A tyrosine on a loop, near a helix studded with leucines, marks this site on a RecX first three-helical domain-containing protein from Pseudomonadota. Charged side chains surround this greasy patch, and the binder is a helical miniprotein of 94 residues. All structures and binding effects here are computed, and none has been checked by experiment.

Target sequence: MIQLGDSNPLDLQTWRERALKMLTLREHAPAELHGKLLAKGASEEEAEAAVAWCLELGYLDAARFKQAVVRQAERQHKGRIWAIERCRRAGEDPPDRETLDHLDEVAARDFVARQGQIPADPAARRRYLSRLQRLGLPLSLVRKITEDRD

Starting binder: DDELEELIAAAREIQKAAQKAFKEFMARIREEFQKERDAEDDDDDEDDEEEDEEAEEKSSGSELDKKFEIFLAFFRFIQNFTDGLIEKVEEALQ

A model of the two together, with the target as the first chain:
């Protein structure tokens, strides 16, 4: 456990409990939680102490955060670009390649099942491509979905 | 003193048990909040920061929030009590 030499016990306990409250809503990356505490008015020292405490006790875990990102991508049918960006914004490494490949396959399959083939009408085509682009699939898979096949 | 060292060890075991129980409770509460978000809206267009603030506002005063506050108060009591006991015993060992 990391101790801060000039910490006020009441101030430290307050930031610990605010951090716990944030963690009840969803998993966080360590850098992400640190930044949110600073944004809420914690000093650098207070935020670092609260994050270190949460890590020490297992309330905060970078691997669990990454797993939560993958589960969210699965629920929302998002591809690898979405998941990579979500981890990057939180200051974490992306999921492994096998996981990202899986997300792409599921999201693409779901999109085609729900939306069918790309329409010929220019306005409908534009809306279709916009929806497809929001999934965050790699370009190669987007091209496969929009190709006129059998 | 062996007896005093045993008291410190017992207090730390109580702390570990409370921490484990609270961690498991937090995981269950987090799952419940996730279920509420999933049931509330299927909108794909979200900003993480805006979503966090919206969830924070909606959770305030909720049944889950009240349950969390009760468990937090219990956890705080146990941690403060055992920390205080350990501190006093360590002073006696000086």
């Amino acid at each position: 456990m990391i101790q801060l030499g000039d910490s006020n016990p009441l101030d430290l306990q307050t930031w610990r409990e605010r951090a716990l409250k944030m963690l009840t809503l969803r998993e966080h990356a360590p850098a992400e939680l640190h930044g949110k505490l600073l944004a809420k008015g914690a000093s650098e020292e207070e935020a670092e102490a609260a994050v270190a405490w949460c890590l020490e006790l297992g309330y905060l875990d970078a691997a669990r955060f990454k797993q939560a990102v993958v589960r969210q991508a699965e629920r929302q049918h998002k591809g690898r670009i979405w998941a990579i960006e979500r981890c990057r914004r939180a200051g974490e490494d992306p999921p492994d390649r096998e996981t990202l490949d899986h997300l792409d396959e599921v999201a693409a399959r779901d999109f085609v099942a729900r939306q069918g083939q790309i329409p010929a009408d220019p306005a409908a085509r534009r809306r279709y491509l916009s929806r497809l682009q929001r999934l965050g699939l790699p370009l190669s898979l987007v091209r496969k979905i929009t190709e006129d096949r059998d | 003193d062996d007896e005093l060292e045993e008291l410190i060890a017992a207090a730390r075991e109580i702390q570990k048990a409370a921490q484990k129980a609270f961690k498991e409770f937090m995981a269950r509460i987090r799952e419940e909040f996730q279920k509420e978000r999933d049931a509330e809206d299927d909108d794909d267009d979200e900003d993480d920061e805006e979503e966090d603030e919206e969830a924070e506002e909606k959770s305030s005063g909720s049944e889950l929030d009240k349950k969390f506050e009760i468990f937090l108060a219990f956890f705080r009591f146990i941690q403060n009590f055992t920390d205080g006991l350990i501190e006093k015993v360590e002073e006696a060992l000086q």

Every swap is made in the binder. Each variant is compared with the parent sequence, meaning the best design so far.

## Variant 1

Q: What happens with Glu24 to Lys, Arg30 to Lys, Glu46 to Leu and Asp65 to Thr?

A: Computed binding goes down sharply. On helix 1, Lys30 keeps the salt bridge to the target's Glu27 but loses arginine's hydrogen bond to the backbone of target Leu23. On helix 3, Thr65 gives up a salt bridge to target Lys21. Either loss could matter; positions 24 and 46 make no steady contact.

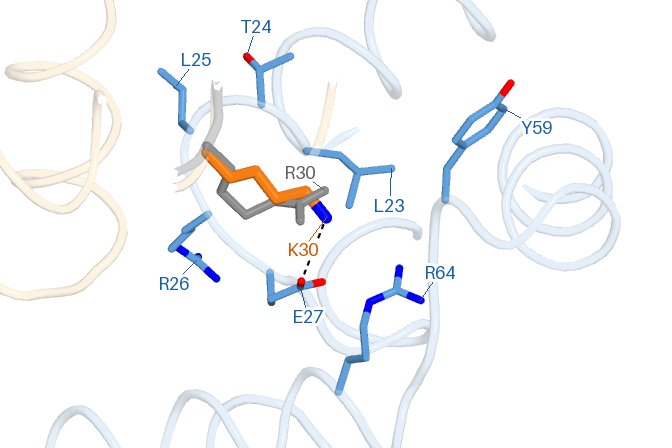
Arg30 to Lys near target Leu23 and Glu27, with the old side chain gray, the new one orange and target residues blue. These views use one predicted model apiece and draw its polar contacts as dashes; the discussion ignores those that don't recur across predictions.

## Variant 2

Q: How do Asp41 to Glu and Gln79 to Val fare?

A: The variant ranks about level. Neither loop position 41 nor position 79 on helix 3 holds a steady contact with the target, before or after.

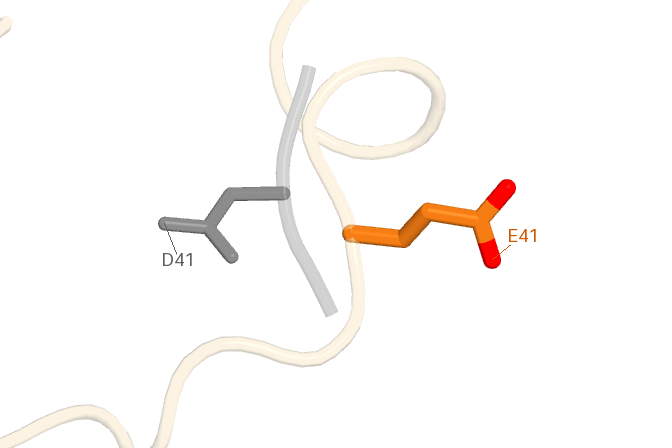
Asp41 to Glu, with no target residue near enough to draw.

## Variant 3

Q: What about Arg30 to Lys with Asp41 to Glu?

A: This pair is predicted to weaken binding. Lys30 again keeps the salt bridge but misses the backbone of target Leu23. Since Glu41 looks harmless in variant 2, the likely cause is losing arginine's branched tip, which can donate hydrogen bonds in several directions.

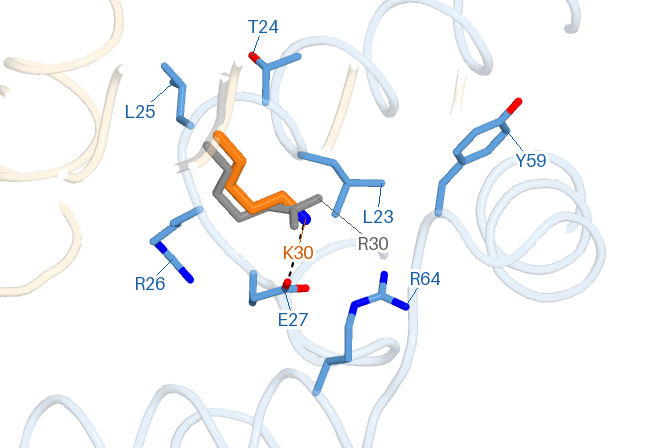
Arg30 to Lys beside target Leu23, Thr24 and Glu27.

## Variant 4

Q: Does pairing Asp41 to Glu with Asp83 to Glu matter?

A: Computed binding is essentially unchanged. Both swaps keep their charge, and neither side chain engages the target.

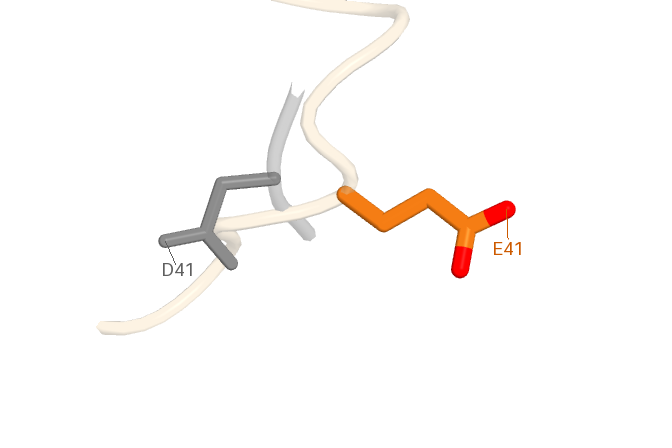
Asp41 to Glu, too far from the target for any of its residues to appear.

## Variant 5

Q: What follows from Ile29 to Tyr, Arg30 to Met, Ser59 to Gln and Phe68 to Lys?

A: The variant ranks far worse, and the model cannot place it reliably. Met30 cannot form arginine's salt bridge, and Lys68 puts a charge where phenylalanine lay against target Leu20, Lys21 and Thr24. Both are plausible causes, but the new contacts are unknown.

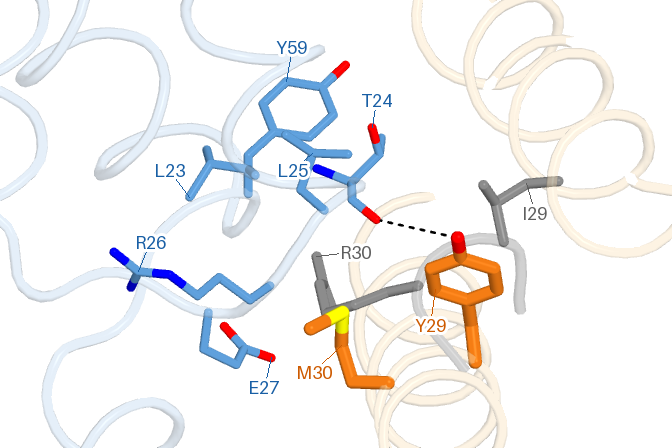
Arg30 to Met and Ile29 to Tyr near target Leu23, Thr24 and Glu27.

## Variant 6

Q: What do Asp52 to Glu, Glu56 to Arg, Leu72 to Ile and Arg76 to Gly do?

A: They come out far behind in the prediction. Helix 2 loses the salt bridges from Asp52 to target Arg26 and Lys36, and from Glu56 to target Lys40. Gly76 drops the bridge to target Glu17. The binder shifts, and broader packing by Ile72 apparently cannot compensate.

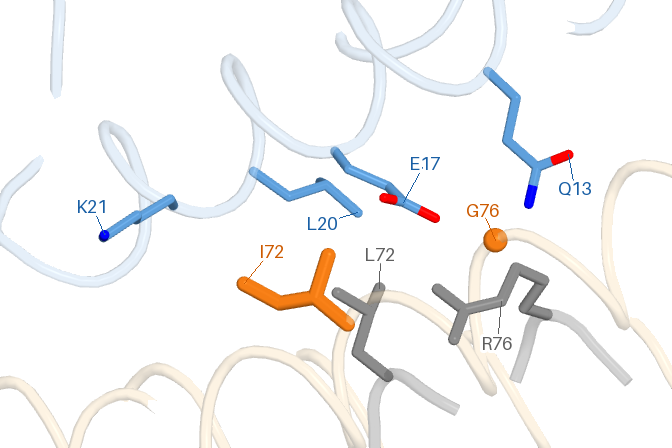
Leu72 to Ile and Arg76 to Gly near target Glu17, Leu20 and Lys21.

## Variant 7

Q: How do Gln19 to Asn and Phe68 to Gln compare?

A: They rank much like the parent sequence. Asn19 trades packing on target Leu57 for hydrogen bonds to its backbone and to target Tyr59. Gln68 leaves target Leu20 but hydrogen-bonds to Thr24 and the Lys21 backbone. The binder's Phe71 now covers target Leu20, perhaps offsetting the lost ring.

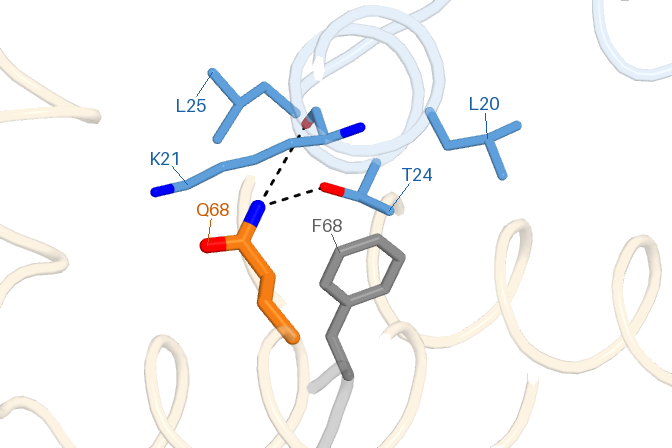
Phe68 to Gln beside target Leu20, Lys21 and Thr24.

## Variant 8

Q: What comes of Lys23 to Arg, Arg37 to Pro, Asp38 to Glu and Glu46 to Gln?

A: The variant ranks lower. Arg23 gains a hydrogen bond to the backbone of target Leu57, but Pro37 loses one to that of target Leu25, and position 38 lets go of target Arg75. Proline may distort this stretch of helix 1.

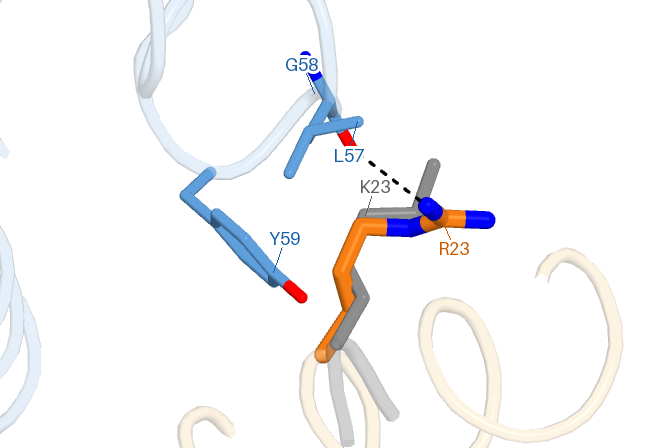
Lys23 to Arg near target Leu57, Gly58 and Tyr59.

## Variant 9

Q: What is the effect of Leu72 to Asn and Arg76 to Ala?

A: Computed binding goes down. Asn72 only grazes target Glu17, where leucine packed, and Ala76 cannot form a salt bridge to it. The binder's Phe75 also leaves target Trp53, suggesting that helix 3 sits less snugly.

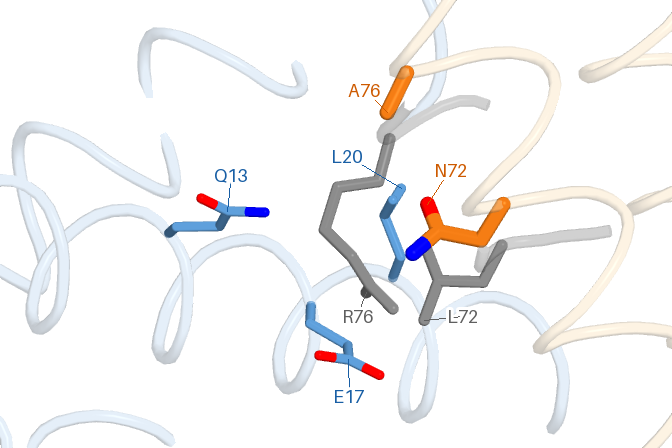
Leu72 to Asn and Arg76 to Ala facing target Glu17 and Leu20.

## Variant 10

Q: Where do Lys23 to Phe and Asp48 to Glu land?

A: They come out about even in the prediction. Phe23 keeps its place against target Gly58 and Tyr59 and also reaches Arg64. Glu48 retains the salt bridge to target Arg86 and adds one to Arg26, but approaches the target's negative Glu32, which may cancel the gain.

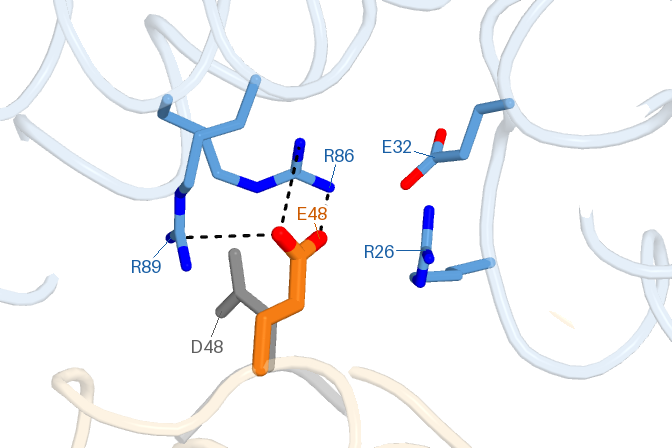
Asp48 to Glu among target Arg26, Glu32, Arg86 and Arg89.

## Variant 11

Q: What happens with Phe22 to Tyr and Glu56 to Gln?

A: The variant ranks much lower, with no dependable placement on the target. Phe22 rested on target Leu20 and Tyr59, where an added hydroxyl may be hard to accommodate. Gln56 also removes the charge that paired with target Lys40, so the cause stays uncertain.

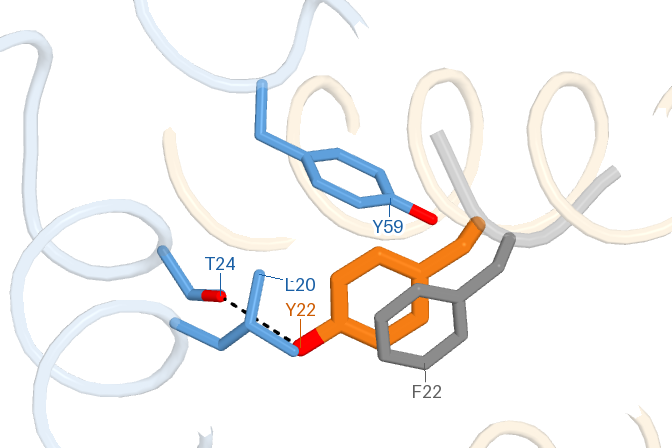
Phe22 to Tyr beside target Leu20, Thr24 and Tyr59.

## Variant 12

Q: How do Lys23 to Gly and Asp38 to Glu fare?

A: They are predicted to strengthen binding, and this becomes the parent sequence. Gly23 merely brushes target Tyr59, while the binder's Gln19 gains a backbone hydrogen bond with that tyrosine. The longer Glu38 keeps the salt bridge to target Arg75 and also packs against it, unlike in variant 8, where it followed a proline. Either swap could be responsible.

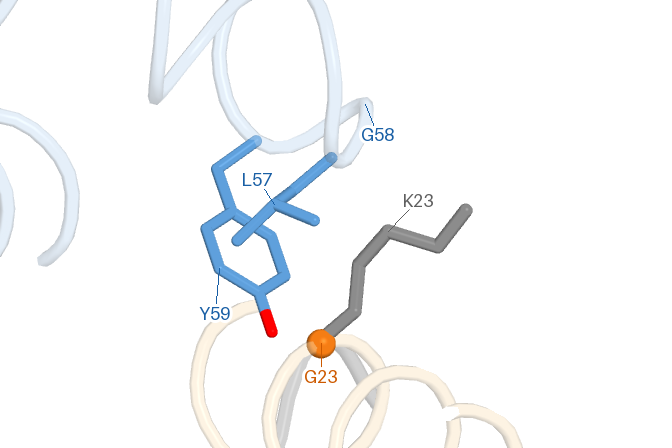
Lys23 to Gly near target Leu57, Gly58 and Tyr59.

## Variant 13

Q: What about Phe33 to Arg and Glu87 to Ala?

A: Computed binding holds about steady. Arg33 lies against target Leu25 as the ring did, probably using its long hydrocarbon stem. Position 87 has no steady target contact.

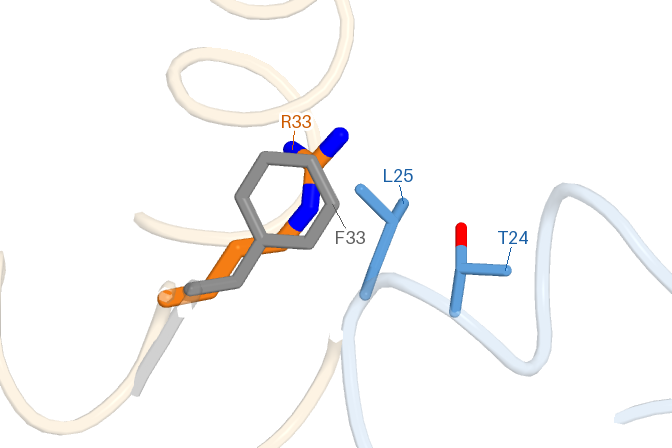
Phe33 to Arg beside target Thr24 and Leu25.

## Variant 14

Q: What do Ile29 to Met and Leu72 to Met do?

A: The variant ranks about the same. Met29 settles onto target Thr24, and Met72 reaches target Leu20 as well as Glu17. Losses elsewhere, including the hydrogen bond from the binder's Arg37 to target Leu25, may balance this packing.

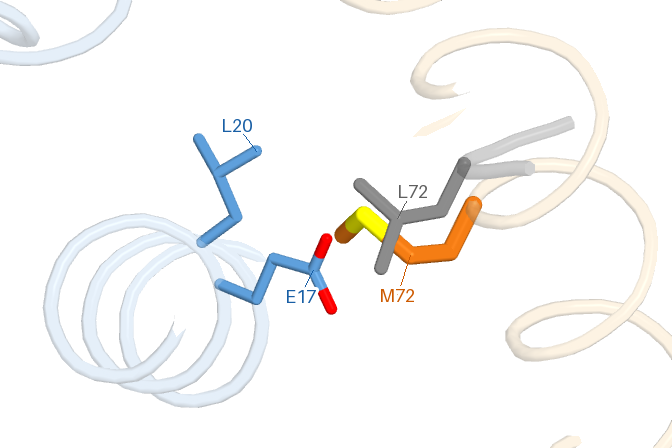
Leu72 to Met near target Glu17 and Leu20.

## Variant 15

Q: What follows from Ile29 to Leu, Asp41 to Glu, Asp48 to Gln and Glu90 to Gln?

A: Computed binding goes up, and all these swaps enter the parent sequence. Leu29 packs against target Thr24, which isoleucine hardly reached. Gln48 gives up salt bridges to target Arg86 and Arg89, but hydrogen-bonds to Arg86 and packs against it and Arg26. A neutral amide may suit a spot so near target Glu32, though no swap is isolated. Positions 41 and 90 make no steady contact.

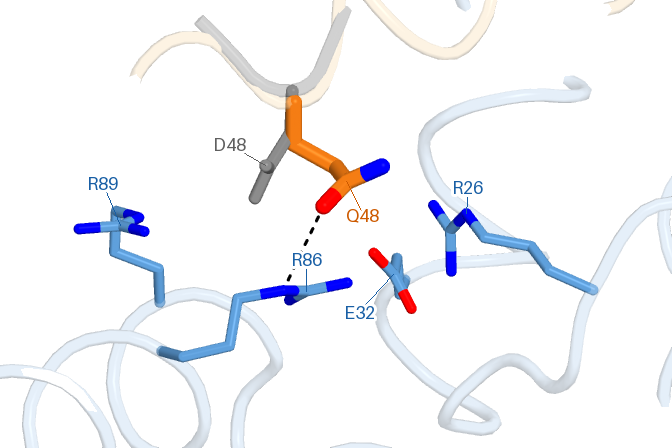
Asp48 to Gln among target Arg26, Glu32, Arg86 and Arg89.

## Variant 16

Q: How do Met26 to Phe and Glu87 to Ala compare?

A: They fall far behind in the prediction. Phe26 keeps methionine's contacts with target Leu20, Leu23 and Tyr59 and adds Thr24, but the binder's Phe75 loses target Tyr59. Ala87 is tolerated in variant 13, so the rigid ring probably crowds a space that flexible methionine fits.

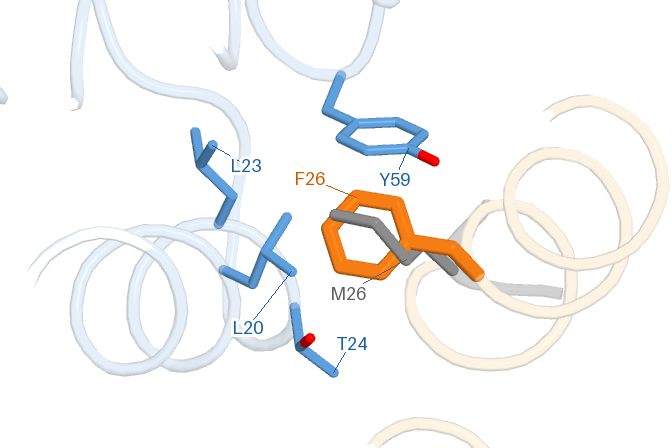
Met26 to Phe against target Leu20, Leu23, Thr24 and Tyr59.

## Variant 17

Q: What comes of Phe22 to Gln, Asp43 to Glu, Ser59 to Met and Leu72 to Asn?

A: The variant ranks worse. Gln22 hydrogen-bonds to target Tyr59 but abandons the packing on it and Leu20, and Glu43 loses a backbone hydrogen bond with target Lys78. Met59 gains target Leu25, and Asn72 hydrogen-bonds to target Glu17. These gains seem not to repay the lost hydrophobic cover.

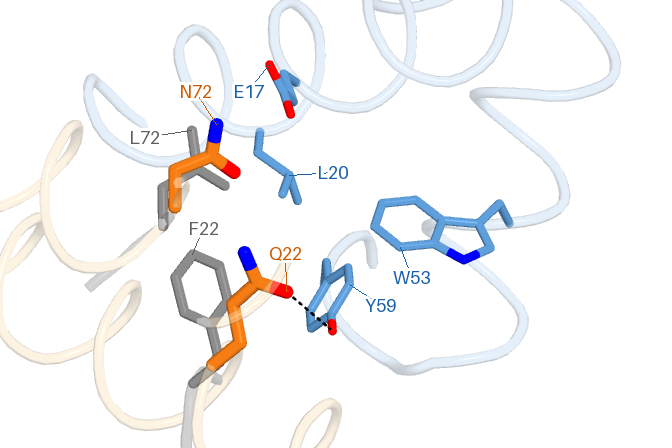
Phe22 to Gln and Leu72 to Asn near target Glu17, Leu20, Trp53 and Tyr59.

## Variant 18

Q: What is the effect of Gly23 to Ala, Glu38 to Arg, Glu46 to Lys and Glu56 to Tyr?

A: Together they are predicted to weaken binding. Ala23 packs on target Tyr59, and Tyr56 on target Lys21 and Leu25. However, the salt bridge to target Lys40 disappears, and Arg38 faces the like charge of target Arg75. Removing acids from this basic surface is the likely cost.

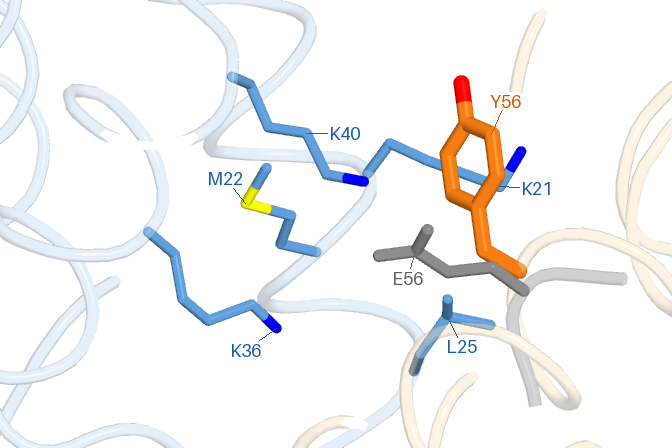
Glu56 to Tyr near target Lys21, Leu25 and Lys40.

## What this target wants

Variant 15 is the best overall and ranks higher than the start, with a confidently modelled interface. It carries Lys23 to Gly, Ile29 to Leu, Asp38 to Glu, Asp41 to Glu, Asp48 to Gln and Glu90 to Gln.

Final binder: DDELEELIAAAREIQKAAQKAFGEFMARLREEFQKEREAEEDDDDEDQEEEDEEAEEKSSGSELDKKFEIFLAFFRFIQNFTDGLIEKVQEALQ

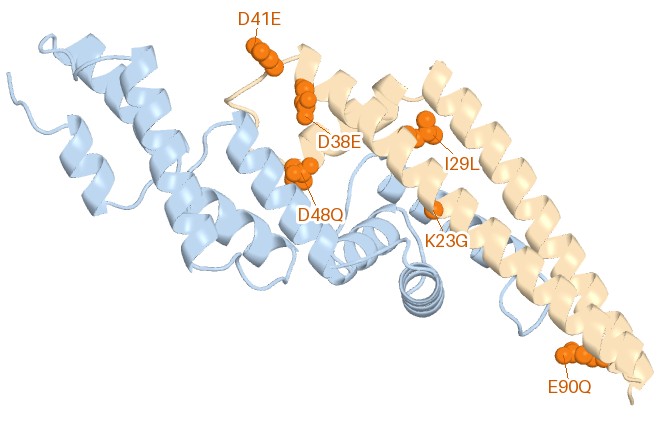
The final complex, with the target pale blue, the binder pale orange and side chains that differ from the start as orange spheres.

The predictions favor a hydrophobic core of binder Phe22, flexible Met26 and Phe75 over target Leu20 and Tyr59, with Leu29 on target Thr24. They favor arginine at binder position 30, reaching both target Glu27 and the Leu23 backbone.

Around that core, they favor acids at binder positions 38, 52, 56 and 65, facing target Arg75, Arg26 and Lys36, Lys40, and Lys21 respectively. Binder Arg76 and a nonpolar residue at 72 suit target Glu17. Binder positions 23, 33 and 48 accept varied side chains, as does 68 when polar contacts replace its packing.

The predictions argue against polar groups at binder position 22, a ring at 26, lysine at 30, proline at 37 and positive charge at 38 or 56. Every variant combines swaps, so these preferences remain inferences.